The site on the single-stranded DNA-binding protein (SSB domain) of Buchnera aphidicola subsp. Baizongia pistaciae poses a mixed chemical problem. Hydrophobic and aromatic side chains lie across a helix and neighbouring strands, with charged groups close beside them. A binder has to cover the nonpolar surface while leaving those charges either water or a partner.

Target sequence: INKVILIGYLGQDPDVRYMQNGSAVTNITLATSETWKDKNNGEIKEKTEWHRIVFFNKLAEIAGEYLKKGSQVYIEGSLQTRKWKDQNGIERYITEIIVSVGGTMQ

Starting minibinder, 92 residues: LRFDDRTRARLKAFGFSDAQTDDTMRLVQEFVADFARKDGPDDPGLSEDEKIAAAAREFGNNSFLFRFMMMYVANKVESQATKDLIVRFVAQ

Predicted structure:
């Protein structure tokens, strides 16, 4: 099973782009925060994790239309790691969360 | 069951008061109507009410789309208490 469920806040407005065939792709960055009390000293601790979310096609259009910086959003998707080369030719890995409606309709 | 009646029943069962349910449903209905206008079928044989009903079925029949819509509504609700209830309702 490859499933991710998040509720978090957008760090920036959605980045909406269109492929050559006219299909939409929308990228967002999503912040999730966890807060706990440190057992050693009793202080409140907080950790923020940033997630890269990718929407395709209809979901991309909906995300681009209805989300903005600071919006709280429900995300359900799957992890996908891809490889890319930077300007210096170094291979780098990026993990993204792919949102697919079809995965929940089966 | 109709989308509005089913959604009201779910909110009340989760613990929303009548006032909280009414405020939430007003925004839900606004979202569905806006979506139907922008993304509904361009069929000249369909009335506006039929387009809204089709959009409502789409959001009522897809758990992800429903939760996405509810979180959008949570961003719009003025009452922090109601917003917190919506977030918990979505997270279950």
């Amino acid at each position: 099973i490859n499933k991710v469920i998040l509720i978090g806040y957008l760090g920036q407005d959605p980045d909406v782009r269109y492929m050559q065939n006219g299909s939409a792709v929308t990228n967002i960055t999503l912040a999730t925060s966890e807060t706990w009390k440190d057992k050693n000293n009793g202080e409140i601790k907080e950790k923020t994790e940033w997630h890269r979310i990718v929407f395709f096609n209809k979901l991309a259009e909906i995300a681009g239309e209805y989300l903005k910086k600071g919006s709280q959003v429900y995300i359900e998707g799957s992890l996908q790691t891809r490889k890319w080369k930077d300007q210096n030719g170094i291979e780098r890995y990026i993990t993204e969360i792919i949102v697919s409606v079809g995965g929940t309709m089966q | 069951l109709r989308f509005d009646d089913r959604t009201r029943a779910r909110l009340k069962a989760f613990g929303f008061s009548d006032a909280q349910t009414d405020d939430t449903m007003r925004l839900v209905q606004e979202f569905v109507a806006d979506f139907a206008r922008k993304d509904g079928p361009d069929d000249p044989g369909l009335s506006e009410d039929e387009k809204i009903a089709a959009a409502a079925r789409e959001f009522g029949n897809n758990s992800f789309l429903f939760r996405f819509m509810m979180m959008y509504v949570a961003n719009k609700v003025e009452s922090q208490a109601t917003k917190d209830l919506i977030v918990r309702f979505v997270a279950q």

At the start, binder helix 2 faces the target helix, which carries Lys58, Glu61, Ile62, Glu65 and Tyr66. Binder helix 4 reaches from that helix to the target strand bearing Gln72, Val73 and Tyr74, and binder helix 5 also touches this strand.

The structures and binding effects described here are inferred by computation, and none is an experimental observation. Each step changes the binder and is compared with the working design, the highest-ranked version so far.

## Step 1: Positions 64 and 72

What happens on changing Phe64 to Val and Tyr72 to Glu?

Result: The design ranks lower, and both changes are dropped. Phe64 spreads across target Leu59, Tyr74, Ile75, Glu76 and Val99, whereas valine reaches only Glu76 and Val101. Glu72 still lies against target Tyr66. Lost hydrophobic coverage is a plausible cause, though either change could contribute.

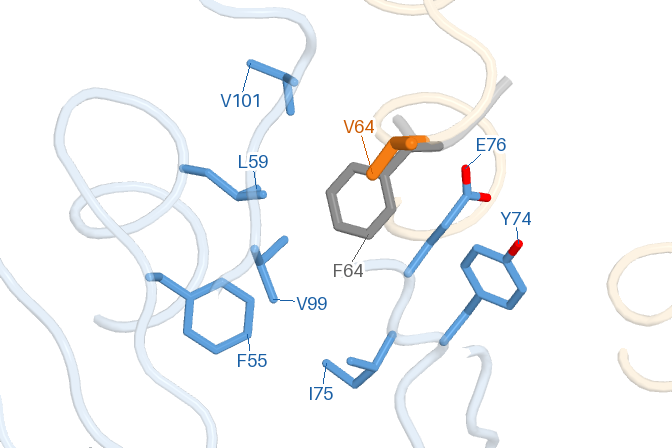
Phe64 to Val near target Leu59, Tyr74 and Val99, with the old side chain gray, the new one orange and target residues blue. Only one of the repeated predictions is pictured each time, with dashes for its possible hydrogen bonds; the discussion ignores those that don't recur across predictions.

## Step 2: Positions 68 and 75

How does the binder fare with Phe68 to Leu and Asn75 to Thr?

Result: It ranks far lower, so neither is kept. Phe68 sits among target Ile62, Tyr66, Leu67 and Val73, and Asn75 hydrogen-bonds to the backbone of target Gln72. The variant cannot be placed reliably on the target, which suggests that at least one of the original residues helps seat the binder.

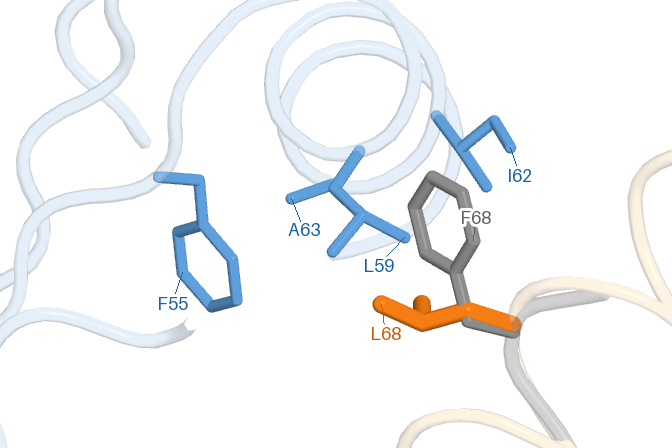
Phe68 to Leu, with the old binder overlaid on the new pose, near target Phe55, Leu59, Ile62 and Ala63.

## Step 3: Positions 38 and 64

What if Lys38 to Arg accompanies Phe64 to Val?

Result: This pair ranks lower and is set aside. Lys38's salt bridge to target Glu65 gives way to arginine resting on Tyr66, and Val64 touches only target Val101. Both a charge pair and a broad aromatic contact disappear, and their costs cannot be separated.

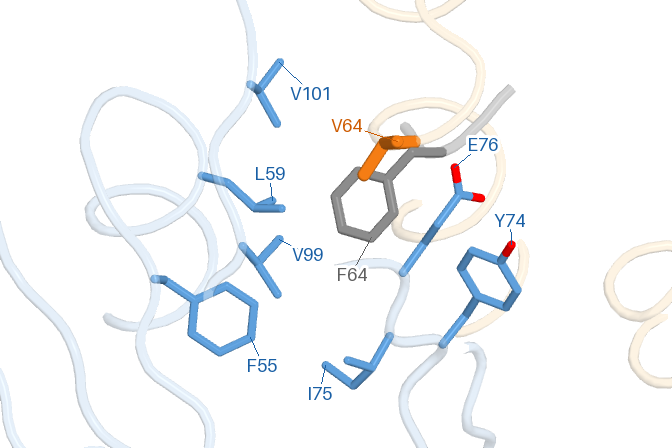
Phe64 to Val among target Leu59, Tyr74, Val99 and Val101.

## Step 4: Position 61

Does lengthening an amide side chain, Asn61 to Gln, matter?

Result: The variant ranks higher and becomes the working design. Asn61, in binder helix 3, only grazes target Met105, and glutamine has no lasting partner on the target. Binder Phe64 and Asn75 also lose touch with target Glu76 and Ser71, respectively. The contacts do not explain the gain.

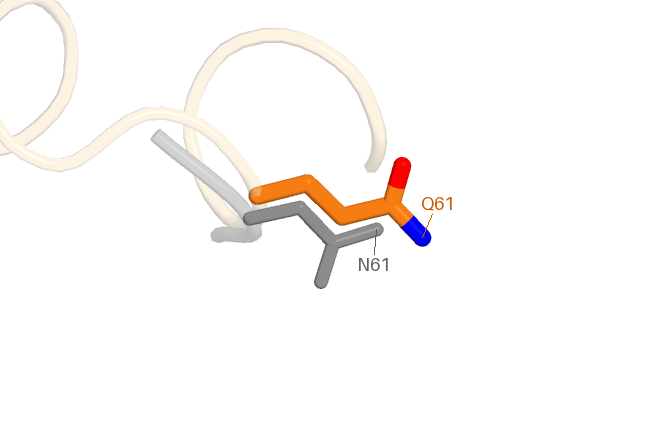
Asn61 to Gln, with no target residue near enough to draw.

## Step 5: Position 91

What does Ala91 to Leu do in helix 5?

Result: Leucine ranks lower, so alanine stays. A faint contact with target Ile7 becomes proper packing, and binder Leu65 newly meets target Leu59. These look useful and leave the drop unexplained: added contact need not improve a design.

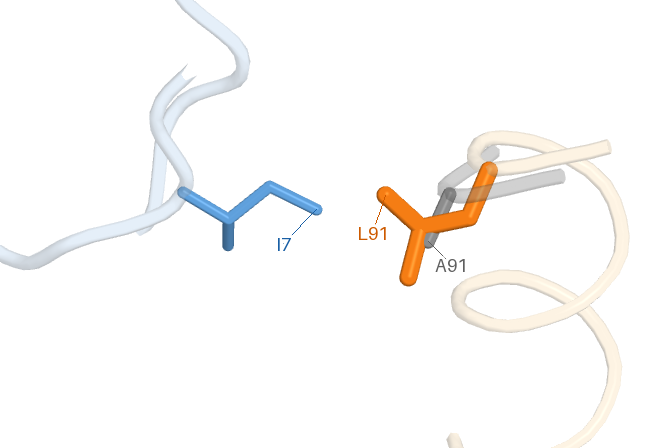
Ala91 to Leu beside target Ile7.

## Step 6: Position 67

What comes of exchanging positive side chains, Arg67 to Lys?

Result: The ranking is about level, and arginine is retained. Both residues lie against target Tyr74, but only arginine hydrogen-bonds to it. That bond appears to add little when a flexible, positive side chain preserves the packing.

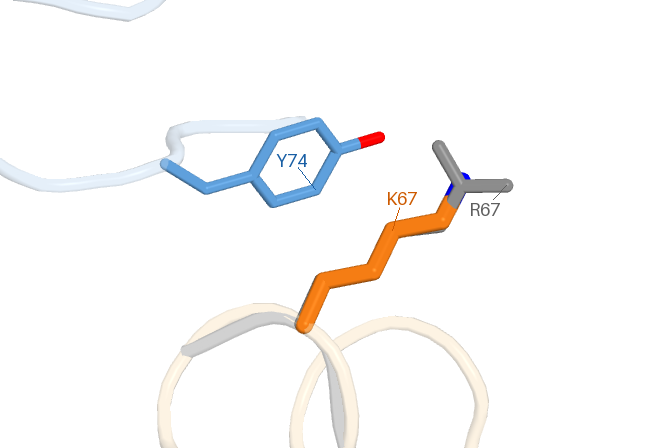
Arg67 to Lys beside target Tyr74.

## Step 7: Position 34

How does Asp34 to Val affect the design?

Result: It ranks slightly lower and is not adopted. Asp34 sits near the like charge of target Glu65 but hydrogen-bonds to target Tyr66. Valine removes the charge and merely brushes the tyrosine, while binder Glu58 loses its salt bridge to target Lys58. The polar losses may just outweigh any relief from repulsion.

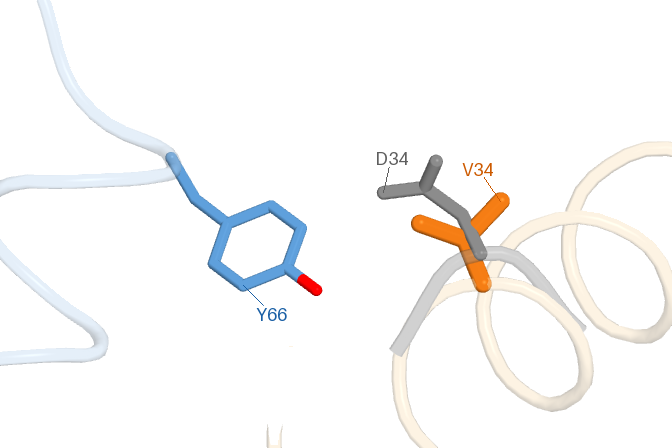
Asp34 to Val beside target Tyr66.

## Step 8: Position 67

What follows from introducing a ring with Arg67 to Tyr?

Result: The design ranks far lower, and Arg67 remains. Arginine packs against and hydrogen-bonds to target Tyr74, but the tyrosine variant yields no trustworthy arrangement of the complex. Since lysine is tolerated, lost charge or flexibility is a likelier cause than the lost hydrogen bond.

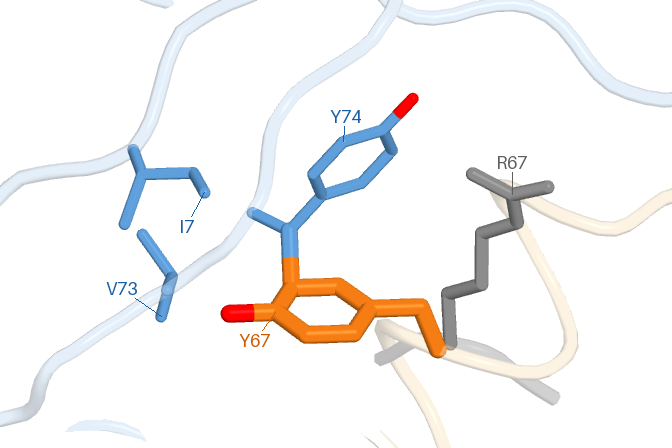
Arg67 to Tyr near target Ile7, Val73 and Tyr74.

## Step 9: Positions 64 and 75

How do Phe64 to Val and Asn75 to Arg perform together?

Result: They rank far lower and are discarded. Val64 leaves the hydrophobic patch for target Glu76 and Gly103. Arg75 trades asparagine's bond to the target Gln72 backbone for bonds to Ser71 and the Tyr66 backbone. Every Val64 variant ranks lower, which implicates the missing ring, although valine is never tested alone.

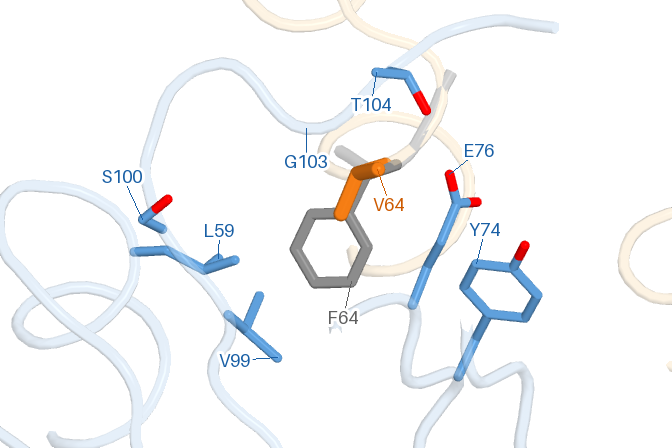
Phe64 to Val near target Leu59, Tyr74, Glu76 and Gly103.

## Step 10: Position 67

Where does Arg67 to Trp place the design?

Result: Tryptophan ranks lower and is not kept. It lies against target Tyr74 without arginine's hydrogen bond, and new binder contacts with target Met105 and Gln106 do not compensate. A preference for a flexible cation again fits. Bulk alone does not, because the smaller tyrosine fares worse.

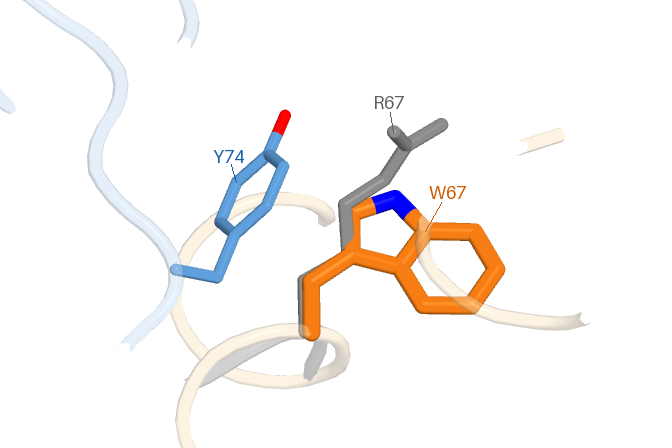
Arg67 to Trp beside target Tyr74.

## Step 11: Position 71

What is the effect of Met71 to Thr?

Result: The rank is essentially unchanged, and methionine stays. The shorter threonine holds target Gln72 and Val73 but no longer reaches Tyr74. Elsewhere, binder Val87 gains target Ile7 while binder Phe68 loses target Tyr66, so gains and losses may balance.

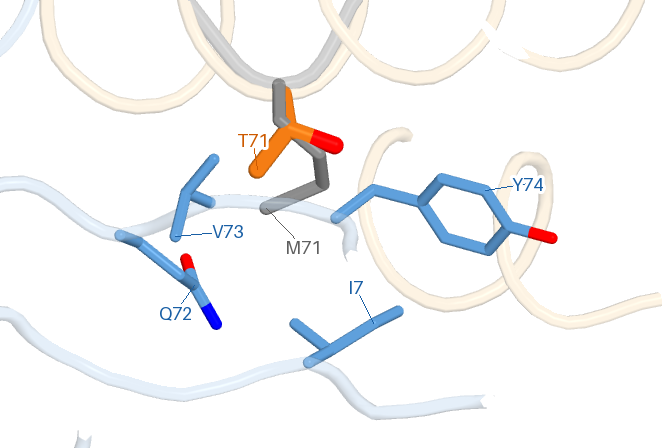
Met71 to Thr near target Ile7, Gln72, Val73 and Tyr74.

## Step 12: Positions 38 and 62

What do Lys38 to Phe and Asn62 to Met bring?

Result: The combination ranks lower and is dropped. Phe38 covers target Glu61, Ile62 and Glu65 but cannot form lysine's salt bridge. Met62 firms up a marginal contact with target Val101, while binder Phe64 loses target Ile75. As in step 3, the missing bridge to Glu65 is a possible cause that is not isolated.

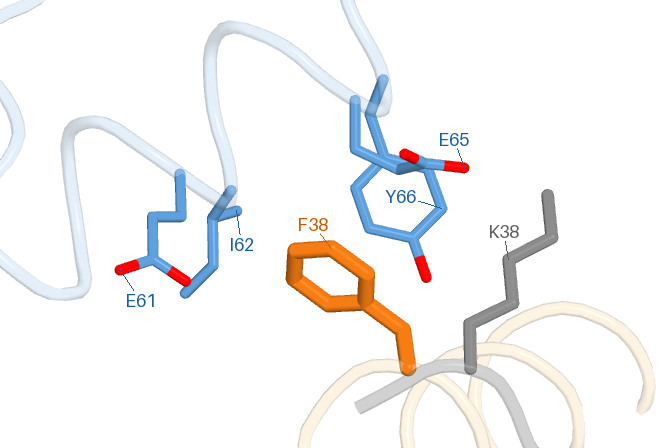
Lys38 to Phe near target Glu61, Ile62, Glu65 and Tyr66.

## Step 13: Positions 35 and 83

How does the design respond to Phe35 to Tyr with Lys83 to Arg?

Result: It ranks higher, and both changes enter the working design. Tyr35 preserves the ring's packing against target Ile62 and Tyr66, adding a hydrogen bond to Lys58 and a backbone hydrogen bond with Tyr66. Arg83 hydrogen-bonds to target Gln72, which lysine scarcely reaches. Adding polar bonds without sacrificing packing probably helps, though neither change can take sole credit.

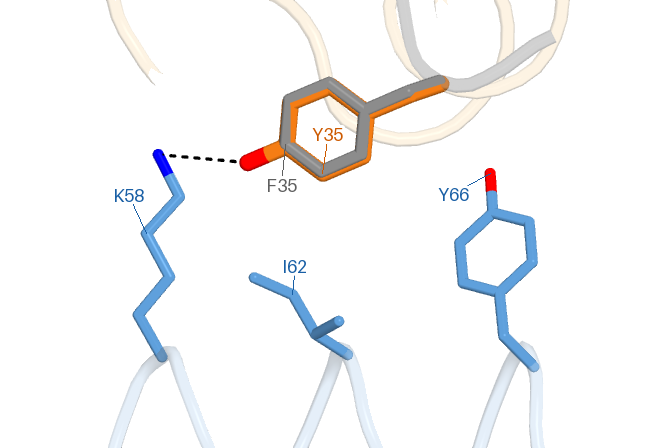
Phe35 to Tyr near target Lys58, Ile62 and Tyr66.

## Step 14: Position 39

What happens when an acid becomes aromatic, Asp39 to Phe?

Result: Phenylalanine ranks higher and is carried forward. Asp39 holds a negative charge near target Glu65, whereas Phe39 lies along target Lys58, Glu61, Ile62, Glu65 and Tyr66. The gain likely combines less repulsion with more buried surface, since even charged side chains have carbon stems on which a ring can rest.

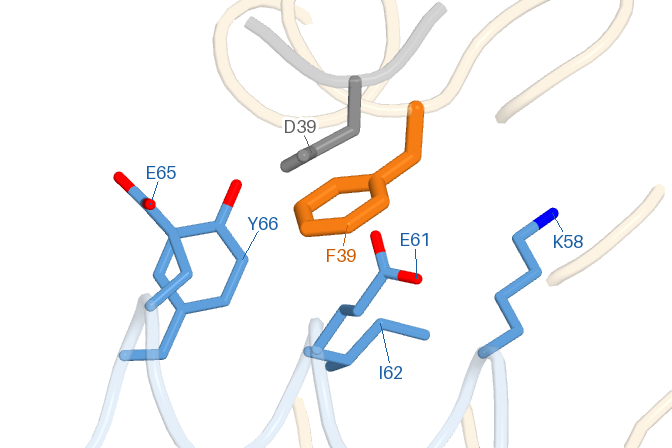
Asp39 to Phe among target Lys58, Glu61, Ile62, Glu65 and Tyr66.

## Step 15: Position 34

And what of the same exchange nearby, Asp34 to Phe?

Result: This one ranks lower, so aspartate stays. The ring contacts target Tyr66 but gives up the hydrogen bond to it. Binder Phe31 also loses its packing against that tyrosine, and binder Tyr35 its backbone bond. Together with step 7, this suggests that a polar partner for Tyr66 is worth the nearby like charge.

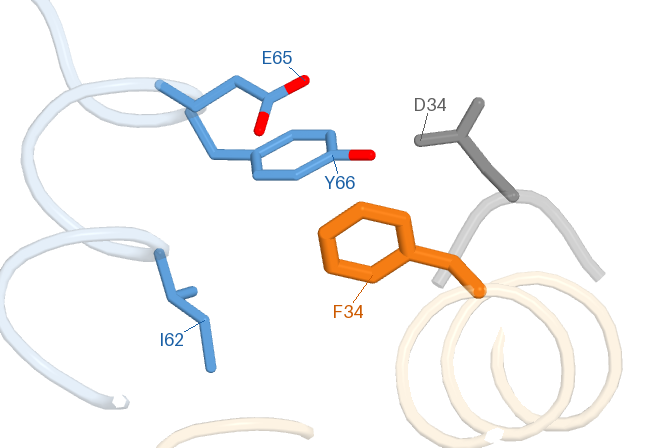
Asp34 to Phe near target Ile62, Glu65 and Tyr66.

## Step 16: Positions 67 and 72

What results from pairing Arg67 to Lys with Tyr72 to Ala?

Result: The two designs rank about equally, and the working design stands. Lys67 keeps the packing against target Tyr74 without the hydrogen bond, while Ala72 loses steady contact with target Tyr66. Binder Tyr72 thus seems dispensable here, perhaps because other binder rings already surround Tyr66.

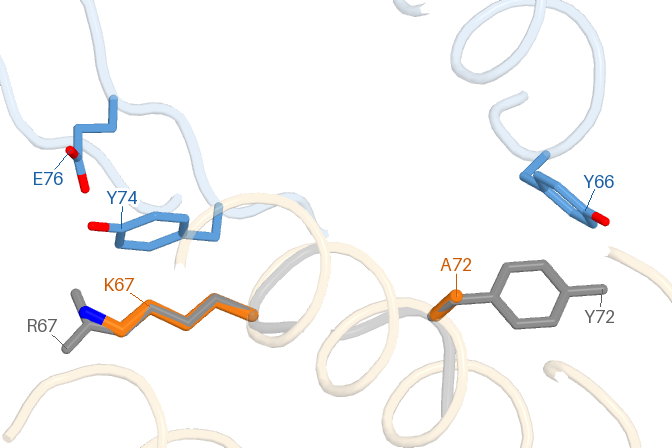
Arg67 to Lys and Tyr72 to Ala near target Tyr66, Tyr74 and Glu76.

## Step 17: Position 87

Does an extra carbon, Val87 to Ile, shift the ranking?

Result: It hardly moves, and valine is retained. Both side chains only skim target Ile7 and Gln72, consistent with a peripheral position. New contacts elsewhere with target Thr104 and Met105 bring no evident benefit.

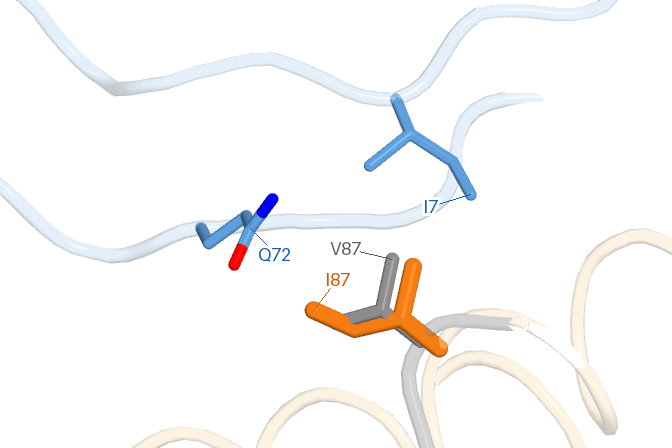
Val87 to Ile near target Ile7 and Gln72.

## Step 18: Positions 62 and 67

How do Asn62 to Asp and Arg67 to Lys compare with the working design?

Result: They rank roughly level with it and are not adopted. Binder residue 62 shifts its hydrogen bond from the backbone of target Gly103 to that of Gly102. Lys67 again lacks the bond to target Tyr74 but touches both it and Gln106. This end of the target seems to accept alternative arrangements.

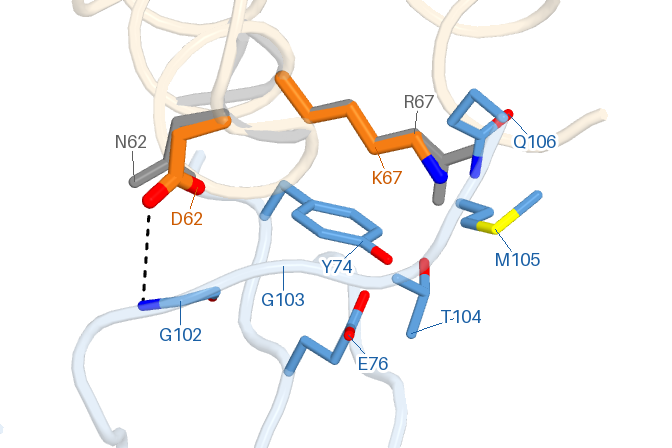
Asn62 to Asp and Arg67 to Lys near target Tyr74, Gly102, Gly103 and Gln106.

## Step 19: Position 71

What does a branched side chain do in Met71 to Val?

Result: The ranking stays about the same, leaving methionine in place. Valine keeps the contacts with target Gln72, Val73 and Tyr74 and adds Ile7, while binder Arg67 gains a salt bridge to target Glu76. As with threonine, methionine's length appears unnecessary.

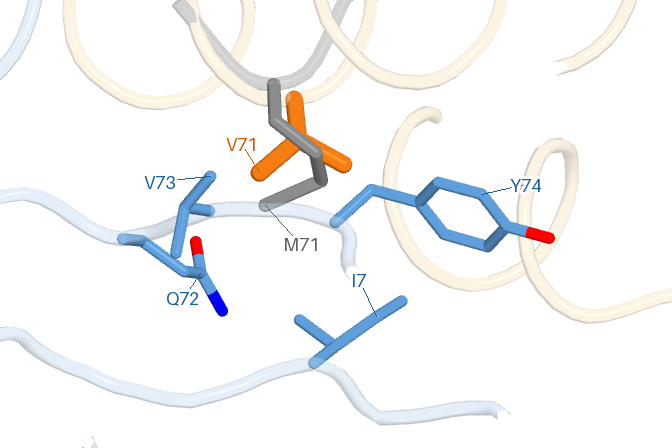
Met71 to Val near target Ile7, Gln72, Val73 and Tyr74.

## What this target wants

The best design overall is the one from step 14, which ranks far higher than the start and has a confidently predicted interface. It carries Phe35 to Tyr, Asp39 to Phe, Asn61 to Gln and Lys83 to Arg.

Final sequence: LRFDDRTRARLKAFGFSDAQTDDTMRLVQEFVADYARKFGPDDPGLSEDEKIAAAAREFGQNSFLFRFMMMYVANKVESQATRDLIVRFVAQ

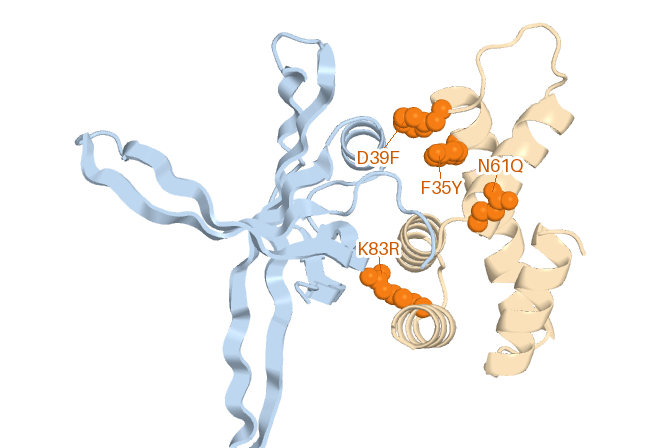
The whole final complex, with the target pale blue, the binder pale orange and side chains that differ from the start as orange spheres.

The predictions favor aromatic coverage of the target's nonpolar surface. Binder Phe64 covers target Leu59, Tyr74, Ile75 and Val99, while binder Phe68, Tyr35 and Phe39 gather around target Ile62 and Tyr66. Phe39 has the most direct support, since the others change only in pairs.

Around these rings, the predictions favor matched polar partners: binder Asp34 with target Tyr66, Lys38 with target Glu65, Tyr35 and Glu58 with target Lys58, and Asn75 and Arg83 with target Gln72. Binder position 67 suits a flexible cation, arginine or lysine, against target Tyr74. Binder Gln61 is favored for reasons the contacts do not reveal, and positions 71, 72 and 87 allow some variety.

The binder choices to avoid, on these predictions, are an acid at 39, an aromatic ring at 67, a hydrophobic residue at 34 and leucine at 91. Paired changes also caution against shrinking Phe64 or Phe68 and against replacing Lys38 or Asn75.